Designing a minibinder for a Paracoccaceae gene transfer agent family protein

The target is a gene transfer agent family protein from Paracoccaceae, possibly a single domain of it: MAHGDIAITLAGRGYALRPTFGAAREIERRTDFALAELCQVHRAGRLKYEEAATIIWAGAEAAGERFNVDDVAEAVFMVRITDPALREAIGLFLLALLWSPETARKKWLEETGAADPTG

The starting binder is: PTPEEQEFVDLFEELAANMAYSAVADYKEIGVEFDEDASEDVADWTVKNATLYIKFNGIPGLSEEAFDRFVSDNRAWLRELADEAIDNAVEALS

This is the structural model for those sequences.
């Protein structure tokens, strides 16, 4: 898949997150962190609601969807920042911005300590 | 370079290739000219994020001090590697 979108449902609303350079730059500009820093903050469980909302919003905008970032923040709040599906989607998306969509799941499994199913 | 420093360079090259390819592909998809300013932006972004990503994950046998020294001593070379990755991406996507 040329775009490698990561999908997530938050509070009953679907988001497609497209890992583009534009999204990467917008995330860095709005959060004032490098993507690599956000990866570390996220791995440590210290990503803030506003940062999570910005990441999801930027990915959705890159996929051609129009959302108000405040509505995204509300959705993130409703599912809670510790939600496993939310955490996985954010982790995969950030890694896809650095590595590639194909590689992101492999790197995510390495960072979370999960066994590689292909061995 | 030591084996540990070579591991850093190998990871840096792999990551830079992916980051450069994704960025150049994005410029092409949206129809924005990939000029010298765009190339500089991608190179800066690539060096910054690749070095930070590898630093935060760490290289076994390479202390944080040795890592920082290697990056500092070779900053120009790392930038050349990023520029090479961008040139390769431009050619591949042309």
């Amino acid at each position: 898949m040329a775009h490698g979108d990561i999908a997530i449902t938050l509070a009953g609303r679907g988001y497609a997150l497209r890992p583009t350079f534009g999204a990467a730059r917008e995330i860095e500009r709005r959060t004032d962190f490098a993507l690599a820093e956000l990866c570390q903050v996220h791995r440590a469980g210290r990503l803030k609601y506003e940062e999570a909302a910005t990441i999801i919003w930027a990915g959705a905008e890159a996929a051609g969807e129009r959302f108000n970032v405040d509505d995204v923040a509300e959705a993130v709040f409703m599912v809670r920042i510790t939600d496993p599906a939310l955490r996985e989607a954010i982790g995969l998306f950030l890694l896809a911005l650095l590595w590639s969509p194909e590689t992101a799941r492999k790197k995510w499994l390495e960072e979370t300590g999960a066994a590689d199913p292909t061995g | 370079p030591t084996p540990e420093e070579q591991e850093f360079v190998d990871l840096f090259e792999e990551l830079a290739a992916n980051m450069a390819y994704s960025a150049v592909a994005d410029y092409k998809e949206i129809g924005v000219e990939f000029d010298e300013d765009a190339s500089e932006d991608v190179a800066d972004w690539t060096v910054k994020n690749a070095t930070l990503y590898i630093k935060f994950n760490g290289i076994p046998g390479l202390s944080e001090e040795a890592f920082d020294r290697f990056v500092s001593d070779n900053r120009a070379w790392l930038r050349e590697l990023a520029d090479e990755a961008i040139d390769n991406a431009v050619e591949a996507l042309s």

All structures here are predicted, and all outcomes are computed from their interfaces rather than measured.

What does N49Y, in the binder's second helix, do in the first trial? The variant underperforms the starting design in silico by a wide margin. Binder Asn49 hydrogen bonds to the target's Glu28 and to the backbone of Leu35 and Ala36, while resting against Leu98. With tyrosine, no reliable complex is predicted. A large ring probably cannot fit where the small amide meets the target's backbone. The starting design remains the running best.

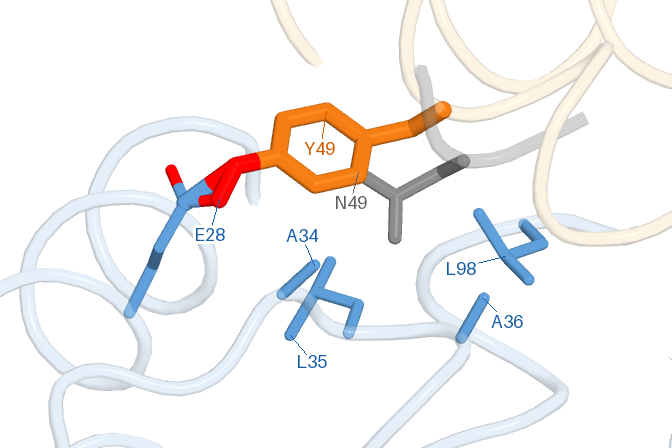
N49Y is shown near target Glu28, Leu35, Ala36 and Leu98, with the old side chain gray, the new one orange and the target's residues blue. Throughout, dashed lines are the polar contacts of just the one model drawn; only those that persist from model to model count as bonds in the text.

How does L52Q, a turn further along that helix, fare? It underperforms in silico. Binder Leu52 only grazes target Ala34, Ala36 and Glu37, whereas glutamine packs against Glu37. The contacts do not explain the decline, and the change is dropped.

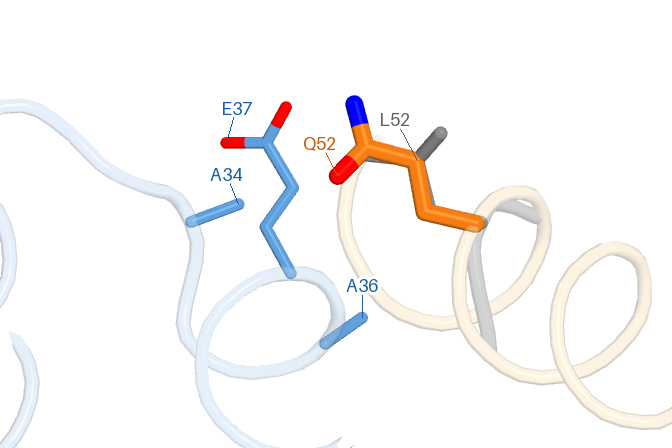
L52Q is shown beside target Ala34, Ala36 and Glu37.

What comes of L15V+F56M, with a change in each interface helix? The pair heavily underperforms in silico. In the first helix, Leu15 touches target Leu98 and Trp99, but the shorter valine reaches only Trp99. In the second, Phe56 covers target Ala36, Glu37 and Gln40, while methionine keeps only Gln40. Binder Asp26 also loses its hydrogen bond to the backbone of target Gly22. Thinner packing at either site could be responsible.

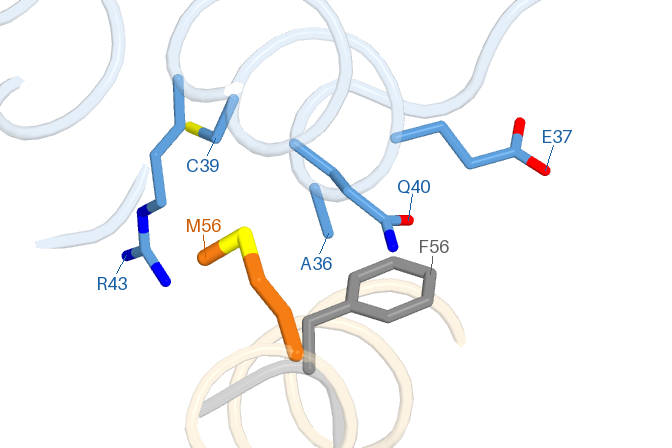
F56M is shown near target Ala36, Glu37, Gln40 and Arg43.

How does L15E+N57P compare with the running best? It underperforms in silico by a long way. Glu15 gives up target Leu98, but still packs on Trp99 and adds a hydrogen bond to it and a salt bridge to Lys107. Pro57 loses the hydrogen bond Asn57 makes to target Arg43 and has no lasting contact of its own. Proline can also distort a helix, although this trial cannot divide the blame.

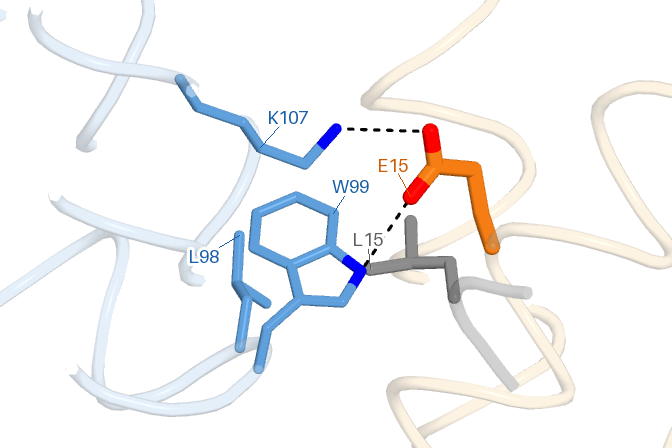
L15E is shown with target Leu98, Trp99 and Lys107.

What happens with D26L+Y53L? In silico, the variant underperforms badly. Leu26, in the first helix, stays against target Phe21 but lacks aspartate's hydrogen bond to Gly22. Tyr53, in the second, packs on target Leu95, Leu98 and Trp99 and hydrogen bonds to Trp99 and Glu111. Leucine there picks up Cys39 but loses Leu95 and both bonds. Removing a side chain that supplies both packing and polar contacts may be costly, though neither change is isolated.

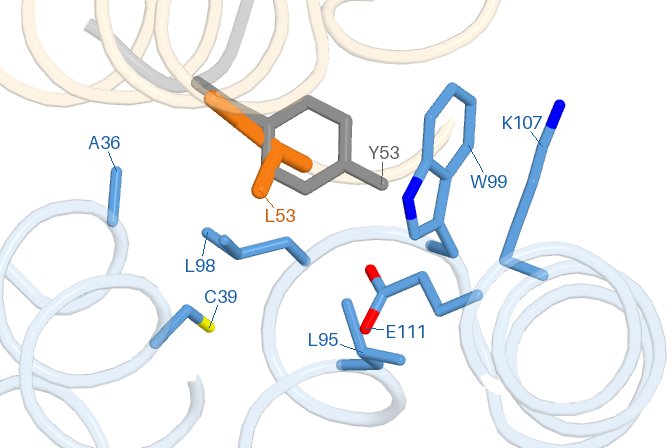
Y53L is shown among target Cys39, Leu95, Leu98, Trp99 and Glu111.

How does D26S do? It is about level with the running best in silico and is not adopted. Serine still touches target Phe21, and hydrogen bonds to that residue's backbone instead of Gly22's. Elsewhere, binder Lys48 loses its salt bridge to target Glu28. Neither that bridge nor the negative charge at position 26 appears essential.

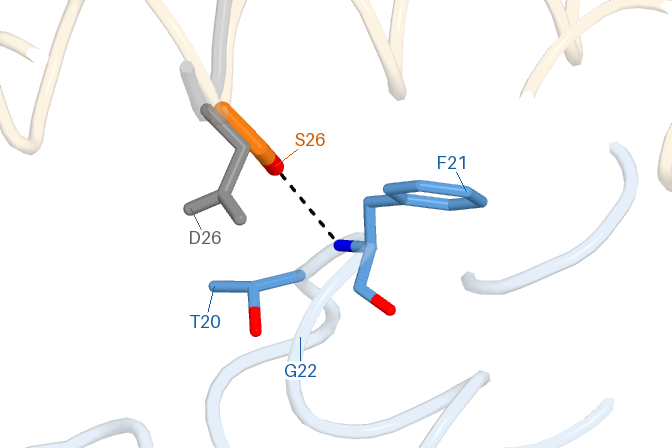
D26S is shown beside target Thr20, Phe21 and Gly22.

What is the effect of A23L in the first helix? The change underperforms in silico. Both alanine and leucine pack against target Phe21, but with leucine, binder Asp26 loses its bond to Gly22, while binder Trp45 and Asn49 gain packing on target Glu28 and Ala36, respectively. These shifts suggest that the extra bulk nudges the binder out of a close fit around Phe21.

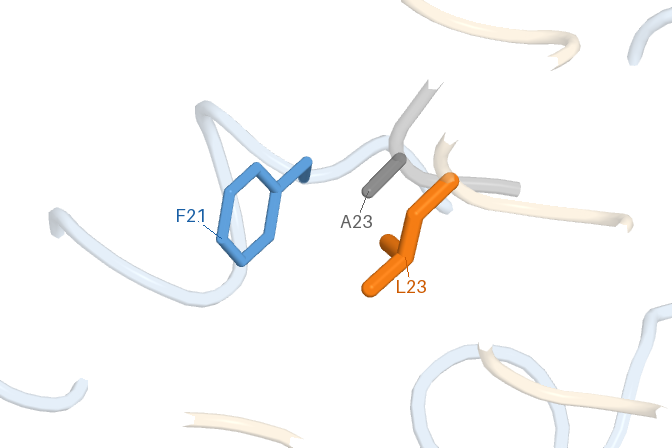
A23L is shown next to target Phe21.

Where does N49F+Y53F stand? It underperforms severely in silico. The changes remove the amide that bonds to target Glu28, Leu35 and Ala36, along with the tyrosine hydroxyl at the Trp99 and Glu111 site. The prediction settles on no trustworthy arrangement, so new contacts cannot be read. Given N49Y, the ring at position 49 is the natural suspect, but the effect of Y53F remains unknown.

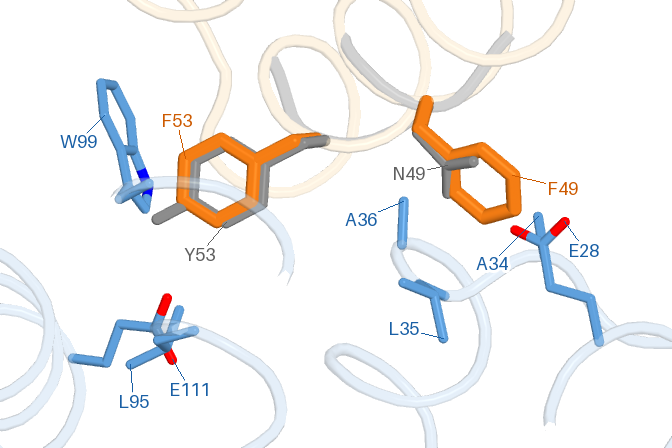
N49F+Y53F is laid onto the earlier design's pose, near target Glu28, Leu35, Ala36, Trp99 and Glu111.

What does N18S do in the first helix? The variant roughly matches the running best in silico. Serine lies against target Trp99 just as asparagine does, so a small polar side chain seems sufficient for this contact. The binder keeps Asn18.

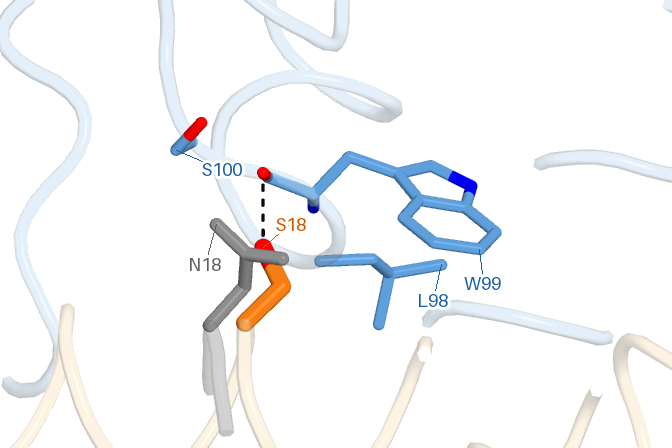
N18S is shown near target Leu98, Trp99 and Ser100.

What is the result of F56V? Valine underperforms phenylalanine in silico. Like methionine earlier, it retains target Gln40 but loses Ala36 and Glu37. With no other change present, this suggests that the broad, flat ring covers a stretch of target helix that a compact branched side chain cannot.

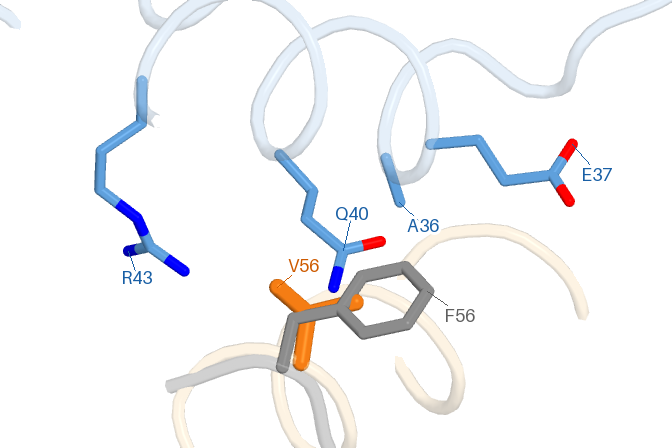
F56V is shown with target Ala36, Glu37, Gln40 and Arg43.

How does L15E fare by itself? It underperforms in silico, though less than it did with N57P. Glutamate again bonds to target Trp99 and Lys107 and loses Leu98. Binder Met19 and Ser22 gain contacts with Trp99, but binder Glu14, Asp26 and Trp45 lose theirs with target Trp99, Gly22 and Ala24, respectively. The new polar bonds apparently do not make up for leucine's nonpolar fit. The pair's larger decline also suggests that Pro57 carries a cost of its own.

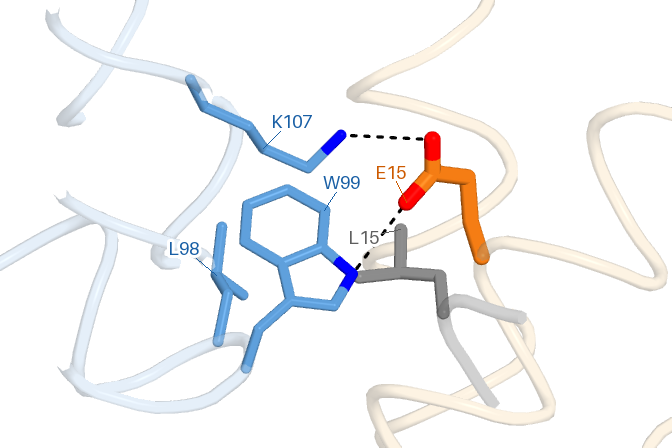
L15E is shown beside target Leu98, Trp99 and Lys107.

What follows from A23Y+N57S? Together they underperform the running best in silico. Tyr23 keeps target Phe21 and reaches the backbone of Leu97 with a hydrogen bond, but binder Asp26 loses its bond to Gly22, as it did with A23L. Ser57 only brushes target Arg43, where asparagine forms a hydrogen bond. Crowding at position 23, a shorter reach at 57, or both could account for the result.

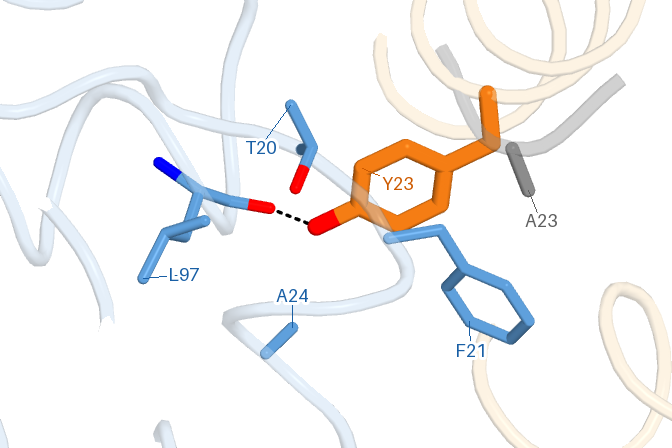
A23Y is shown near target Thr20, Phe21, Ala24 and Leu97.

How does Y27F+Y53L turn out? It underperforms by a large margin in silico. Phe27, in the first helix, preserves tyrosine's packing on target Phe21. Leu53 keeps target Leu98 and Trp99, but again loses Leu95 and the hydrogen bonds to Trp99 and Glu111. Y53L is common to two steep declines, making it the likelier cause, although it is never tested alone.

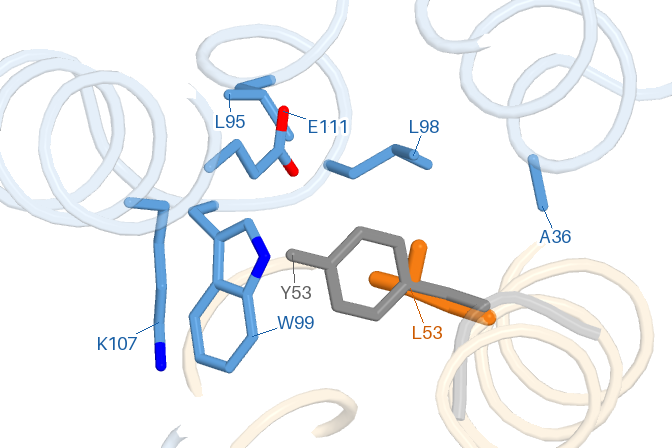
Y53L is shown with target Leu95, Leu98, Trp99 and Glu111.

What do E14W+N18Y, a turn apart in the first helix, produce? The result is a variant that greatly underperforms in silico. Both rings touch target Trp99, as the original residues do, and Tyr18 adds Ser100. Between them, however, binder Leu15 loses target Leu98. The combined bulk may hold the helix away from that nonpolar contact, which is also missing in every variant that replaces Leu15.

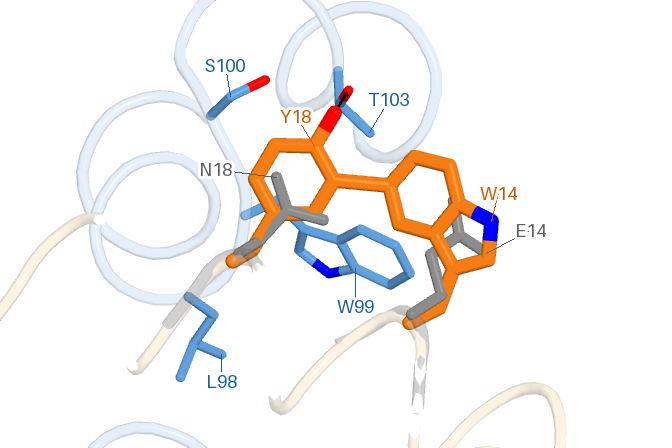
E14W+N18Y is shown around target Leu98, Trp99, Ser100 and Thr103.

What about N49F as a single change? Its underperformance in silico is large. Phenylalanine cannot replace asparagine's hydrogen bonds to target Glu28 and the Leu35 and Ala36 backbone, and no dependable complex emerges. This change is therefore enough to account for the N49F+Y53F result. With or without a hydroxyl, a ring seems unsuited to this polar site.

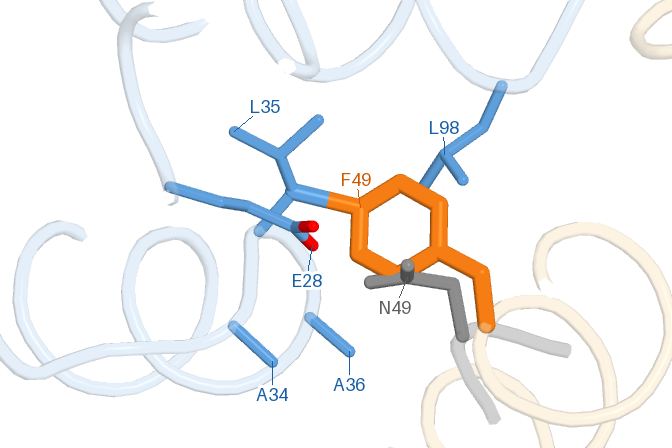
N49F is shown near target Glu28, Ala34, Leu35, Ala36 and Leu98.

How does D26Y compare? It outperforms the running best in silico and takes its place. Tyrosine keeps target Phe21 and packs against Gly22 instead of hydrogen bonding to it. Because glycine has no side chain, it leaves backbone exposed for a flat ring to lie on, which plausibly explains the gain. As with D26S, binder Lys48 loses its salt bridge to target Glu28, again suggesting that the bridge is dispensable.

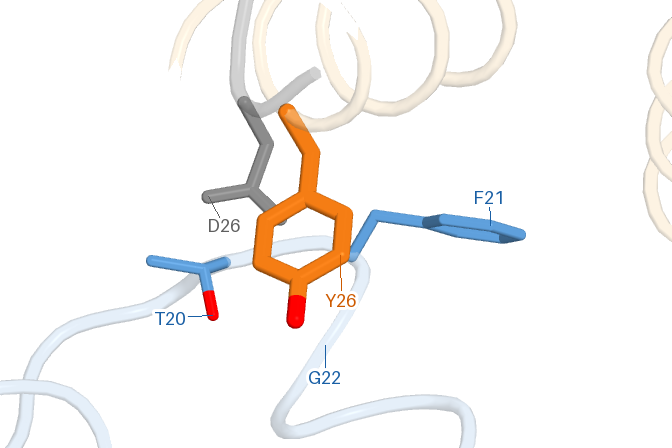
D26Y is shown beside target Thr20, Phe21 and Gly22.

What happens when E14P+N18D is added to the Tyr26 design? The pair outperforms that design in silico, and both changes are carried forward. Pro14 has only a glancing contact with target Trp99, less than glutamate had. Asp18 keeps Trp99, adds packing on Ser100 and hydrogen bonds to its backbone. A short carboxylate is well suited to accepting a bond from a loop's backbone, so this may be the source of the gain, but the two changes are not separated.

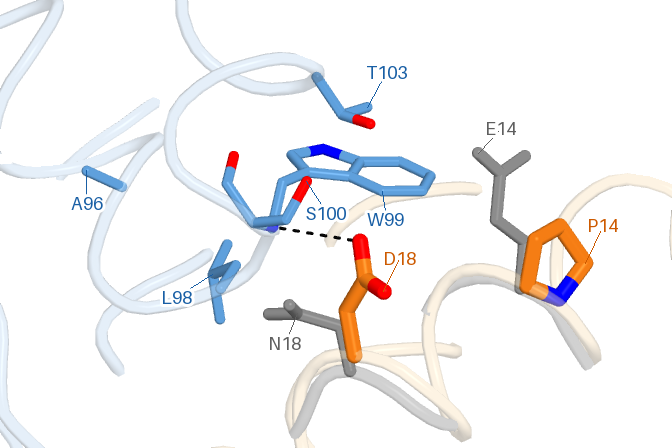
E14P+N18D is shown near target Leu98, Trp99, Ser100 and Thr103.

What does F56I do to the new running best? In silico it underperforms sharply, and the change is discarded. Phe56 spans target Ala36, Glu37 and Gln40, whereas with isoleucine the binder's placement becomes uncertain. Like valine, isoleucine branches close to the backbone and lacks a flat face, so it probably covers this patch poorly. Without reliable contacts, the size of the decline is unexplained.

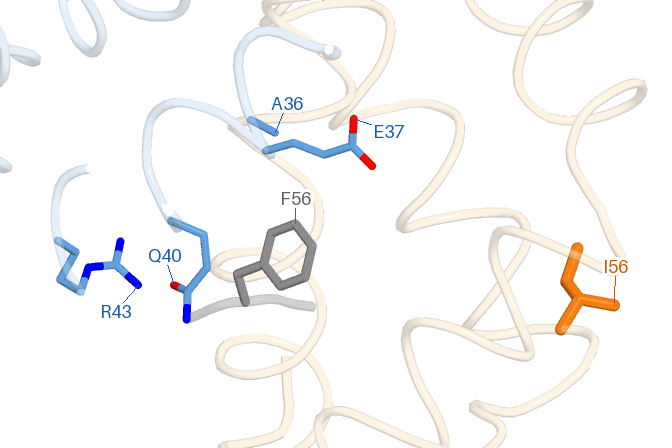
F56I is laid onto the earlier design's pose, near target Ala36, Glu37, Gln40 and Arg43.

The best design overall carries E14P+N18D+D26Y. It outperforms the starting design in silico by a wide margin, and its interface is predicted with confidence.

Its sequence is: PTPEEQEFVDLFEPLAADMAYSAVAYYKEIGVEFDEDASEDVADWTVKNATLYIKFNGIPGLSEEAFDRFVSDNRAWLRELADEAIDNAVEALS

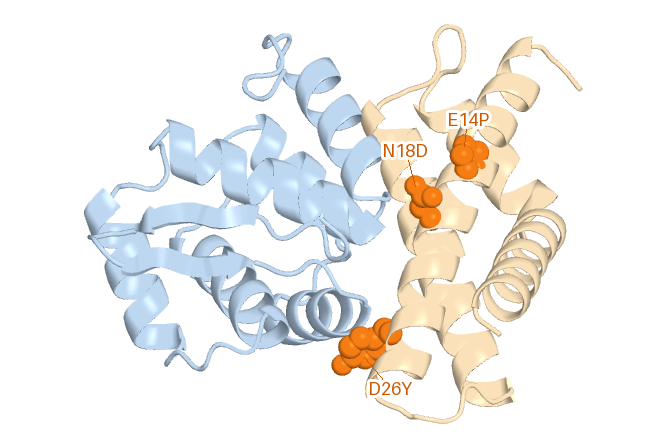
The whole final complex is shown with the target pale blue, the binder pale orange and the side chains changed from the start as orange spheres.

What does this target want from a binder? Along the binder's first helix, the predictions favor nonpolar leucine at 15 against target Leu98 and Trp99, small alanine at 23 beside Phe21, and tyrosine at 26 across Thr20, Phe21 and Gly22. They also favor a short polar residue at 18 by the Trp99 and Ser100 loop, with aspartate doing best when paired with Pro14.

Along the second helix, they favor asparagine at 49 for its bonds to target Glu28 and the Leu35 and Ala36 backbone, and phenylalanine at 56 over Ala36, Glu37 and Gln40. Leucine is preferred to glutamine at 52. On evidence from paired changes, they also favor Tyr53 against target Leu95, Leu98 and Trp99, and Asn57 bonded to Arg43.

Other binder residues complete the modelled interface but are never changed alone. Met19 touches target Leu98, Asp41 pairs with Arg25, and Tyr27, Val42 and Trp45 gather around Phe21, with Trp45 also bonding to Glu28.

The predictions argue against rings at binder position 49, bulk at 23, large aromatics at 14 and 18 together, and giving up the rings at 53 and 56. They also disfavor trading Leu15's nonpolar fit for charged contacts, since an added hydrogen bond or salt bridge does not by itself raise the expected binding strength.